# Substitutions in a minibinder against an SRPBCC family protein

The target is an SRPBCC family protein from Alphaproteobacteria.

Target sequence: MKFASRDDIEAPIECVFAAMSDFQALELVAMRRGVKLRRLDALTEAGAGMSWDIGFQYRGKVRNLVGTVAAHAPPERLVFDARAQGYEVTMAFTLLALSRKRTRMSTEMEVRPRSLPARLLMQSARLGRAALVRRYTDRIKLMALELEDRAGRAAGGAPAAAAQ

Starting binder sequence: SLISSLKSIGSDPFNAFLYLITILYFPPSNERVYERYMEYVEENYGDDDDEDRIQIEEIRRMYEEARRAQ

This is the structural model for those sequences.
């Protein structure tokens, strides 16, 4: 099952990508939200192959998955793969510079069943697809607004007030 | 109903992953972002879906926590 969205962000592409891929910041947020994270790779720099064992509570149950950066091509592309029991998810971000100060973010999320029971259950999700599409679009809009705010601050503010 | 229950079970992996993205990328960090998002959601919100209500309330709670920490 696939979902896609497109949002235009009033910020430079490099700033948008940096905000979206600040993995240290994301790890800090996870810790504050009670998300359990454990690095599975030994990479010393950000890039494809970065991997986490992830545990979080959702609707009274602990959910576990392995998340991996499948592609990291600054400033244009970031892809995550997530593998959970019975399901695999791909989340892809593609950035296009519309101008020096405007970026188009295109997203795609695919949820793939990896067992026969999961395939059968996913057919029932099609009955509510319209609600899932709206929920996806809404959430990516929130992401775009936050990236715009963070990336706009980085672009408009002087780096450490030393910039001119 | 059985159809609603099967729908919920079948969409669970999607909703769980989307929830994870939400809590990792956002609390909304300021009032302007939060208000723009809530206006957008209210224009497009379906009022008969319990999952939408749960997730929107979570976002509101995250914003209020972030605001108090500032």
């Amino acid at each position: 099952m696939k979902f896609a969205s497109r949002d235009d962000i009033e910020a430079p592409i490099e700033c948008v990508f940096a905000a979206m891929s600040d993995f240290q910041a994301l790890e800090l947020v996870a810790m504050r939200r009670g998300v359990k994270l454990r690095r599975l790779d030994a990479l010393t720099e950000a890039g494809a192959g970065m991997s986490w064992d992830i545990g979080f509570q959702y609707r009274g149950k602990v959910r576990n998955l392995v998340g991996t950066v499948a592609a990291h091509a600054p400033p244009e592309r970031l892809v995550f793969d997530a593998r959970a029991q019975g399901y695999e998810v791909t989340m892809a971000f593609t950035l296009l510079a519309l101008s020096r100060k405007r970026t188009r973010m295109s997203t795609e999320m695919e949820v793939r069943p990896r067992s026969l029971p999961a395939r059968l259950l996913m057919q029932s999700a099609r009955l509510g697809r319209a609600a899932l599409v709206r929920r996806y679009t809404d959430r990516i809009k929130l992401m775009a607004l936050e990236l715009e705010d963070r990336a706009g601050r980085a672009a408009g503010g002087a780096p450490a007030a030393a910039a001119q | 109903s059985l159809i609603s229950s099967l729908k919920s079970i079948g969409s669970d992996p999607f909703n769980a992953f989307l929830y994870l993205i939400t809590i990792l990328y956002f609390p909304p960090s300021n009032e302007r972002v939060y208000e723009r998002y809530m206006e957008y959601v209210e224009e497009n919100y379906g009022d008969d879906d319990d999952e939408d209500r749960i997730q929107i309330e979570e976002i509101r709670r995250m914003y209020e926590e972030a605001r108090r920490a500032q």

Every structure and effect described here comes from computational prediction, not measurement.

## Tyrosine in place of Asp12

In sum, this mutant is predicted to be neutral, and the starting sequence remains the working design. Asp12, in the binder's first helix, forms a salt bridge with the target's Arg63. Tyrosine hydrogen-bonds to that arginine and lies against it and the target's Tyr58, apparently an even trade.

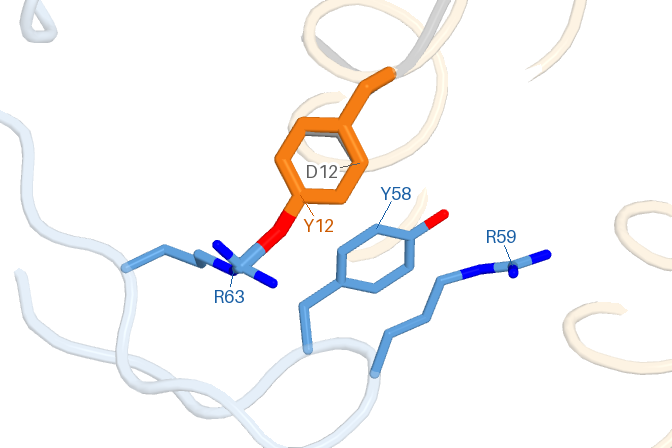
Tyrosine in place of Asp12 near target Tyr58, Arg59 and Arg63, with the old side chain gray, the new one orange and target residues blue. The close-ups each come from a single predicted structure, whose polar contacts are dashed; the description keeps to bonds found in a majority of the models.

## Threonine in place of Leu6, methionine in place of Pro13

With these first-helix substitutions, predicted binding about equals that of the working design, which stays. Threonine loses Leu6's backbone hydrogen bond to the target's Ser124, while methionine takes over proline's contact with the target's Tyr87.

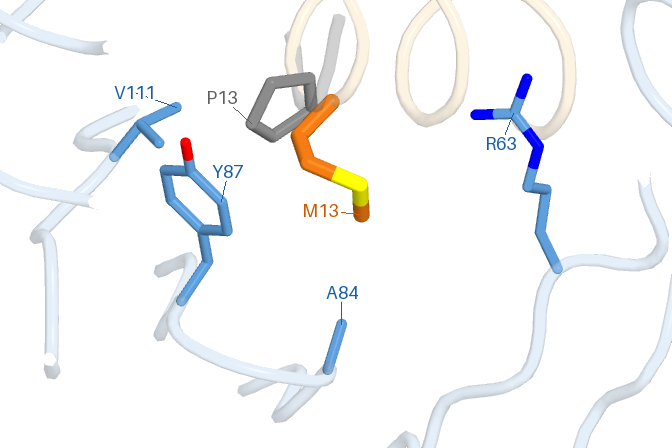
Methionine in place of Pro13, with target Arg63, Tyr87 and Val111.

## Tryptophan in place of Phe26

This mutant is predicted to bind more tightly and becomes the working design. In the loop after the first helix, the larger ring still meets the target's Leu142 and Glu146 but leaves Met143. The binder's Phe14 also shifts, toward the target's Met1, Val111 and Met122. These contacts do not clearly explain the gain.

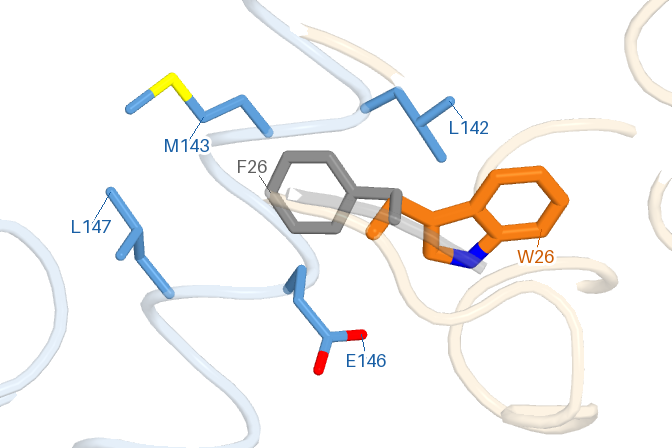
Tryptophan in place of Phe26, with target Leu142, Met143 and Glu146.

## Glycine in place of Ala16

With glycine here, the target is expected to be held equally tightly, so the working design stands. Ala16, in the first helix, rests against the target's Tyr58, whereas glycine only grazes Tyr58 and Phe56. The methyl group seems to contribute little.

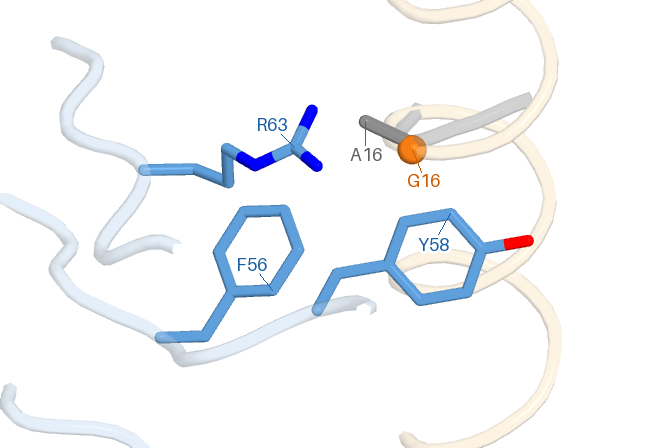
Glycine in place of Ala16, with target Phe56, Tyr58 and Arg63.

## Valine in place of Phe14

The predicted result is a setback, and phenylalanine stays. From the first helix, its ring reaches the target's Met1, Phe3, Val111, Met122 and Leu132. Valine loses both methionines, which suggests that it is too small to fill this hydrophobic pocket.

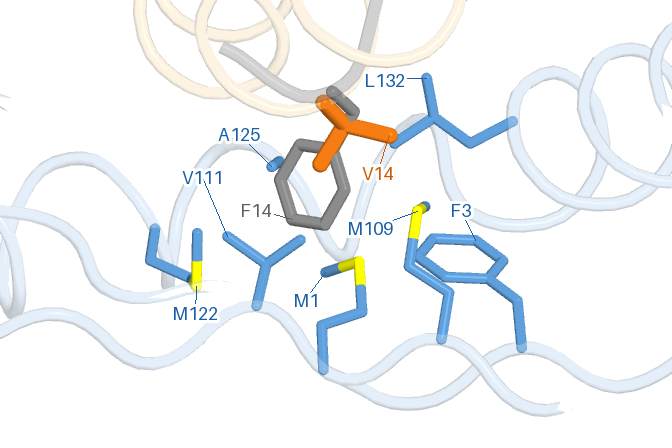
Valine in place of Phe14, with target Met1, Phe3, Val111, Met122 and Leu132.

## Phenylalanine in place of Tyr25, threonine in place of Asp52

Computed binding comes out far weaker, and both substitutions are dropped. Tyr25, ending the first helix, hydrogen-bonds to the backbone of the target's Met20 and touches Met20, Leu26 and Met143. Lacking the hydroxyl, phenylalanine keeps Met143 but otherwise meets Glu146, Leu147 and Arg150. In the third helix, threonine forfeits Asp52's salt bridge with the target's Arg134. Either lost polar link could account for the decline.

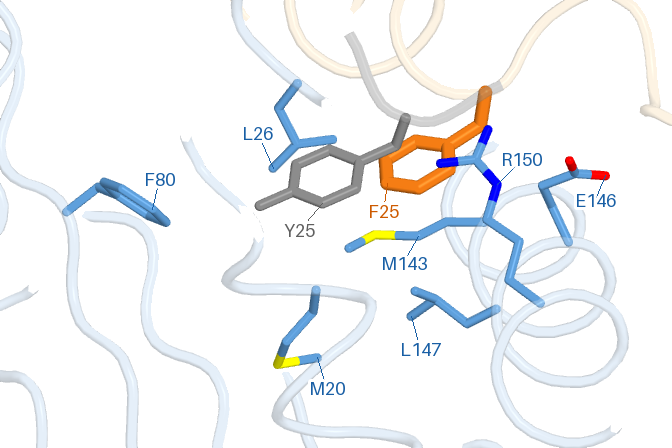
Phenylalanine in place of Tyr25, with target Met20, Leu26, Met143 and Glu146.

## Glutamine in place of Asn30, aspartate in place of Glu58

This mutant is predicted to bind more loosely and is set aside. Asn30, in the loop before the second helix, hydrogen-bonds to the target's Glu146 and Asp149; the longer glutamine merely brushes Asp149. In the third helix, the shorter aspartate loses Glu58's salt bridge with the target's Arg139. Side-chain length may matter at either site, or both.

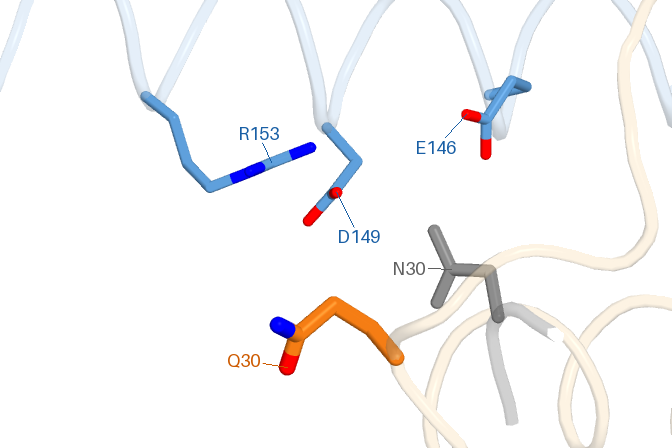
Glutamine in place of Asn30, with target Glu146, Asp149 and Arg153.

## Aspartate in place of Asn15

Were this substitution adopted, the predicted hold on the target would weaken, so asparagine remains. Asn15, in the first helix, lies against the target's Tyr58 and Arg135 and hydrogen-bonds to the latter. Aspartate keeps Tyr58 and forms a salt bridge with Arg135. The cost of shielding a charge from water may outweigh the new pairing.

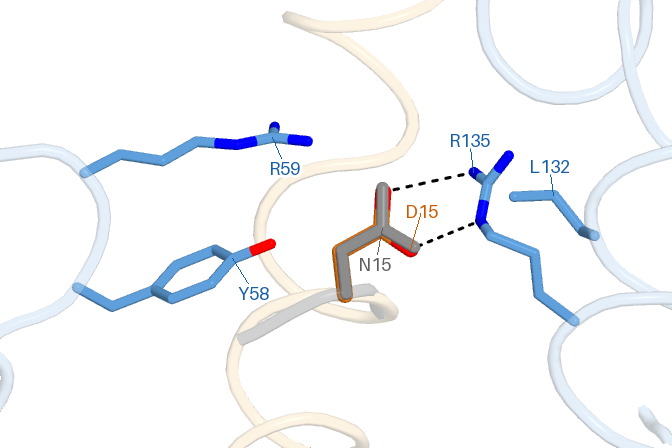
Aspartate in place of Asn15, with target Tyr58 and Arg135.

## Glutamate in place of Gln55

The prediction amounts to a neutral change, which is not retained. This third-helix position still touches the target's Arg135, and its hydrogen bond to the target's Arg139 becomes a salt bridge. A neutral amide evidently serves about as well as an acid.

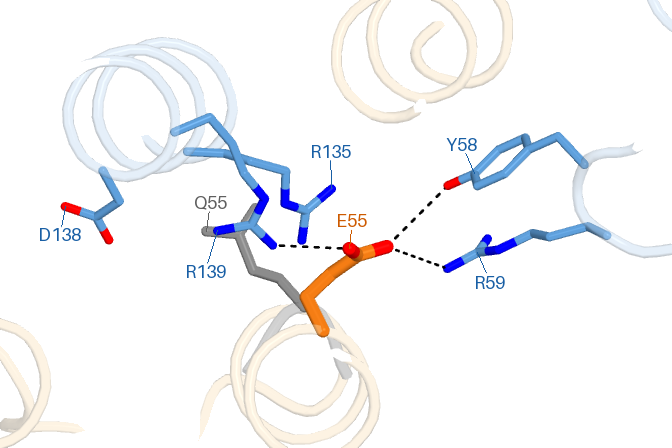
Glutamate in place of Gln55, with target Arg135, Asp138 and Arg139.

## Aspartate in place of Pro27

With aspartate in this loop position, modelled binding is stronger, and the mutant becomes the working design. Proline simply rests against the target's Glu146, whereas aspartate makes a backbone hydrogen bond to it, despite their like charges. Replacing proline frees a backbone NH and loosens the loop's geometry, which may explain the gain.

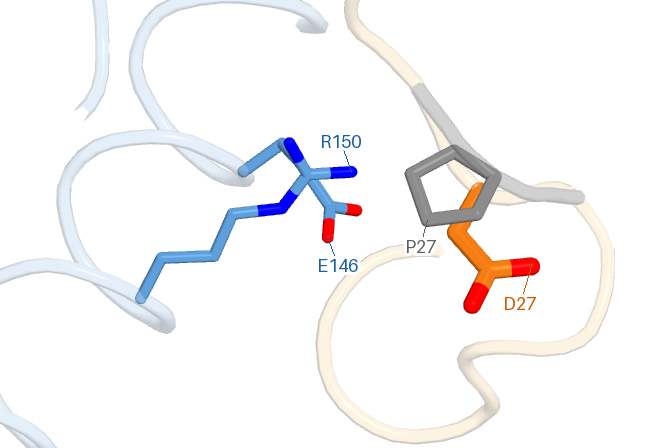
Aspartate in place of Pro27, with target Glu146 and Arg150.

## Histidine in place of both Tyr19 and Tyr45

Tighter binding is predicted, and both histidines enter the working design. His19, in the first helix, preserves tyrosine's contacts with the target's Phe56 and Tyr58. His45, in the loop before the third helix, stays against the target's Arg134 and Asp138 and adds a hydrogen bond to Asp138. That bond may help, but neither substitution is tested alone. Meanwhile, the binder's Asp27 loses both its bond to the target's Glu146 and the like-charge encounter.

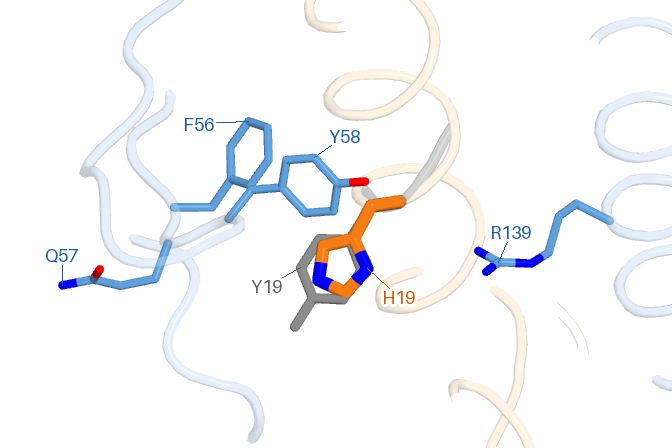
Histidine in place of Tyr19, with target Phe56 and Tyr58.

## Leucine in place of Lys7

The target is expected to be held just as tightly, and lysine stays. Early in the first helix, both side chains touch the target's Leu127, and leucine also reaches Ser124. Extra hydrophobic character seems to buy nothing here.

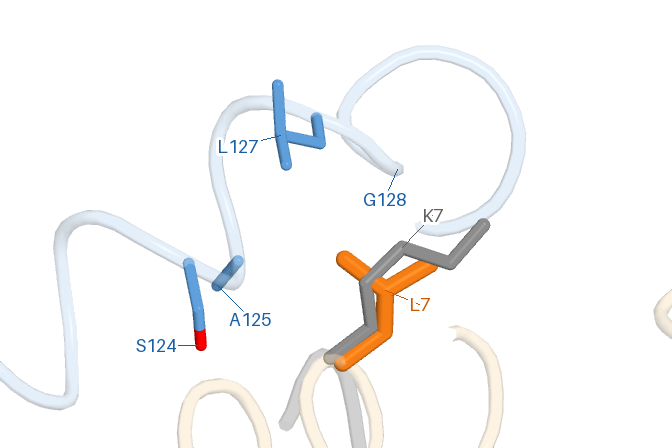
Leucine in place of Lys7, with target Ser124 and Leu127.

## Alanine in place of Ile23

Overall, the computed effect is neutral, and the working design is unchanged. Late in the first helix, alanine keeps the backbone hydrogen bond to the target's Arg33 but no longer reaches the target's Val35. The binder's Leu24 picks up that contact, perhaps compensating. The binder's Asp27 also loses a salt bridge with the target's Arg33.

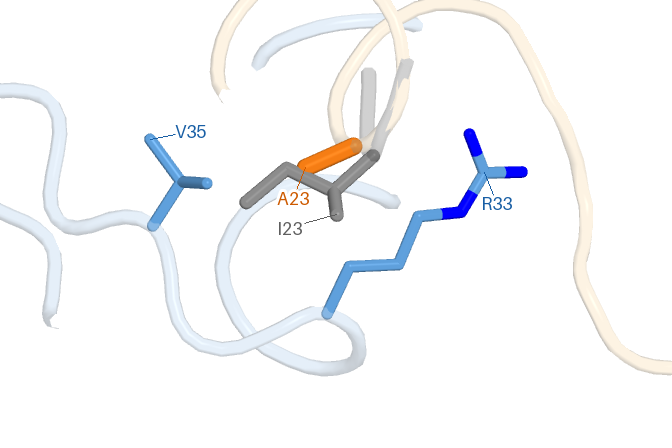
Alanine in place of Ile23, with target Arg33 and Val35.

## Arginine in place of Phe17, alanine in place of Arg32

Predicted binding comes out far weaker, and the pair is discarded. The mutant cannot be placed reliably on the target, so only the former contacts offer clues. Phe17, in the first helix, sits among the target's Ala82, Val89, Met91 and Met109, a nonpolar setting ill-suited to a charge. Arg32, in the second helix, forms a salt bridge with the target's Asp149 that alanine cannot make. Disruption of the pocket is plausible, though the effects cannot be separated.

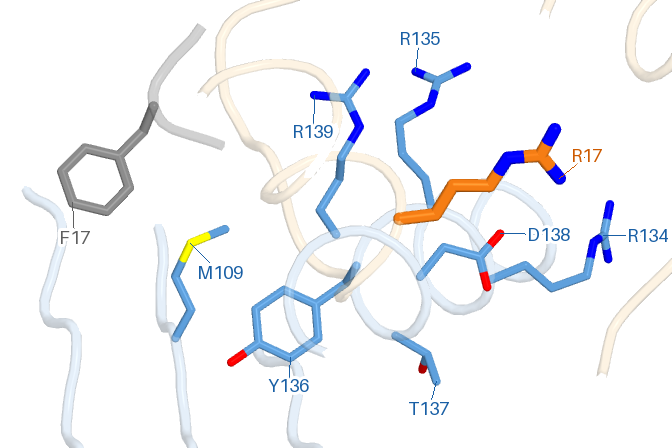
Arginine in place of Phe17, laid onto the earlier design's pose, with target Met109, Tyr136 and Arg139.

## Phenylalanine in place of Trp26

This reversion is predicted to bind on a par with the working design, which keeps tryptophan. Both loop residues touch the target's Leu142 and hydrogen-bond through the backbone to its Arg33. Tryptophan's earlier advantage may therefore depend on the surrounding sequence, which has since changed.

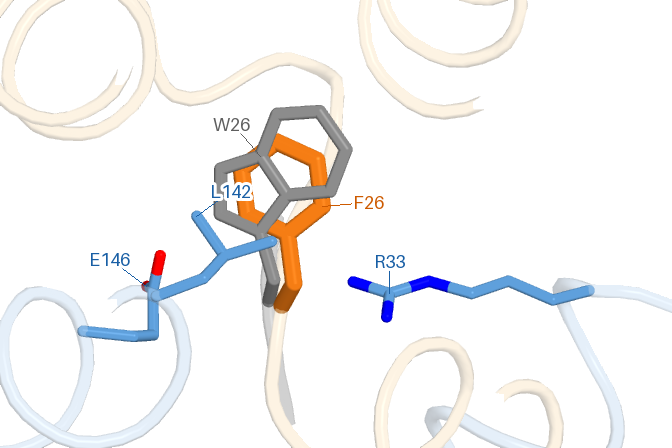
Phenylalanine in place of Trp26, with target Arg33, Leu142 and Glu146.

## Asparagine in place of Leu6

With asparagine, the expected hold on the target is unchanged, and leucine is kept. The first-helix hydrogen bond to the target's Ser124 survives, as suits a bond made by the backbone. The side chain appears unimportant.

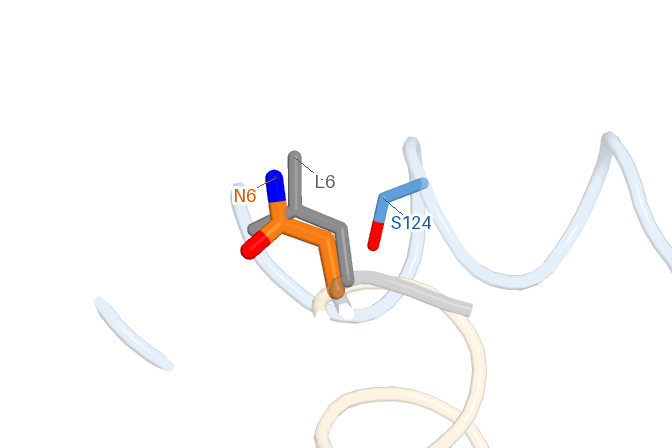
Asparagine in place of Leu6, with target Ser124.

## Aspartate in place of Gln55

On balance, the prediction is neutral, and glutamine remains. Where glutamine hydrogen-bonds to the target's Arg139, aspartate forms salt bridges with Arg135 and Arg139 but also approaches the target's like-charged Asp138. As with glutamate, charge at this third-helix position brings no apparent net benefit.

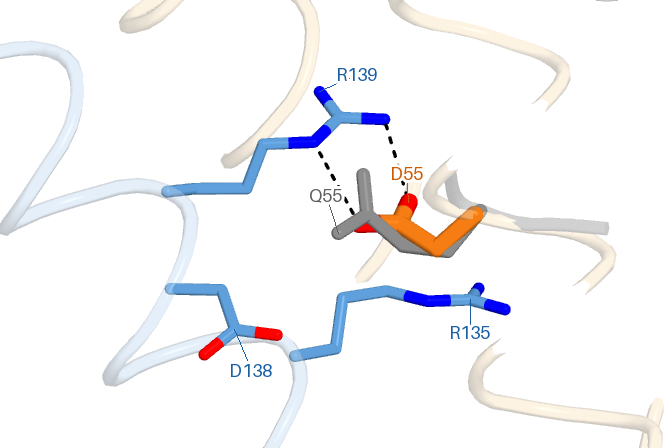
Aspartate in place of Gln55, with target Arg135, Asp138 and Arg139.

## Methionine in place of Ile23

Modelled binding comes out about equal, so isoleucine stays. Methionine keeps the backbone bond to the target's Arg33 and the contact with Val35. It also reaches the target's Phe56, which the binder's His19 relinquishes. Given the alanine result, this first-helix position seems tolerant of size.

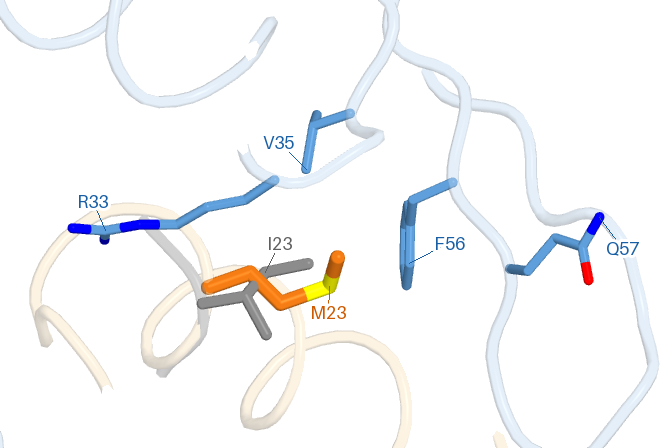
Methionine in place of Ile23, with target Arg33, Val35 and Phe56.

## What the target wants from a binder

The best design carries His19, Trp26, Asp27 and His45. It is predicted to bind far better than the starting sequence, with a confidently modelled interface.

Final binder sequence: SLISSLKSIGSDPFNAFLHLITILYWDPSNERVYERYMEYVEENHGDDDDEDRIQIEEIRRMYEEARRAQ

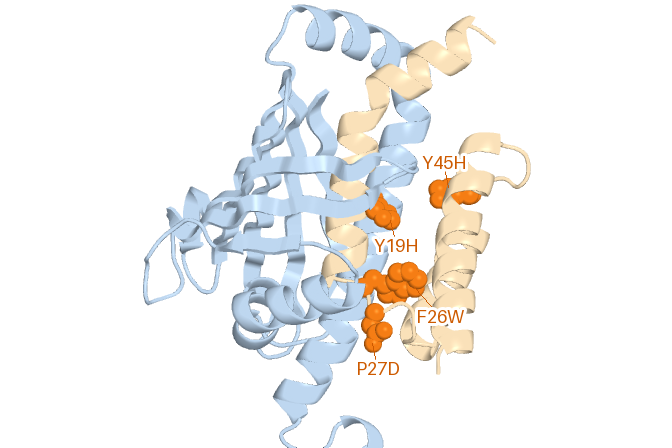
The final complex, with the target pale blue, the binder pale orange and side chains that differ from the start as orange spheres.

The predictions favor a first helix that fills the target's hydrophobic pockets with large nonpolar side chains: Phe14 against target Phe3 and Leu132, and probably Phe17 against target Val89, Met91 and Met109. Beside the target's Arg135, binder position 15 does better with asparagine than aspartate. In the following loop, position 26 accepts either aromatic ring tried, and position 27 favors aspartate over proline. Histidines at 19 and 45 are favored together.

On the evidence of paired substitutions, the predictions also favor keeping the binder's polar links: Tyr25 to the target's Met20 backbone, Asn30 to Glu146 and Asp149, Arg32 to Asp149, Asp52 to Arg134, and Glu58 to Arg139. Binder positions 6, 7, 12, 13, 16, 23 and 55 tolerate the changes tried.

The predictions argue against shrinking Phe14, placing a charge in the Phe17 pocket, or trimming or lengthening well-paired polar side chains. Added salt bridges to the target's Arg135 or Arg139 bring no predicted gain from positions 15 or 55.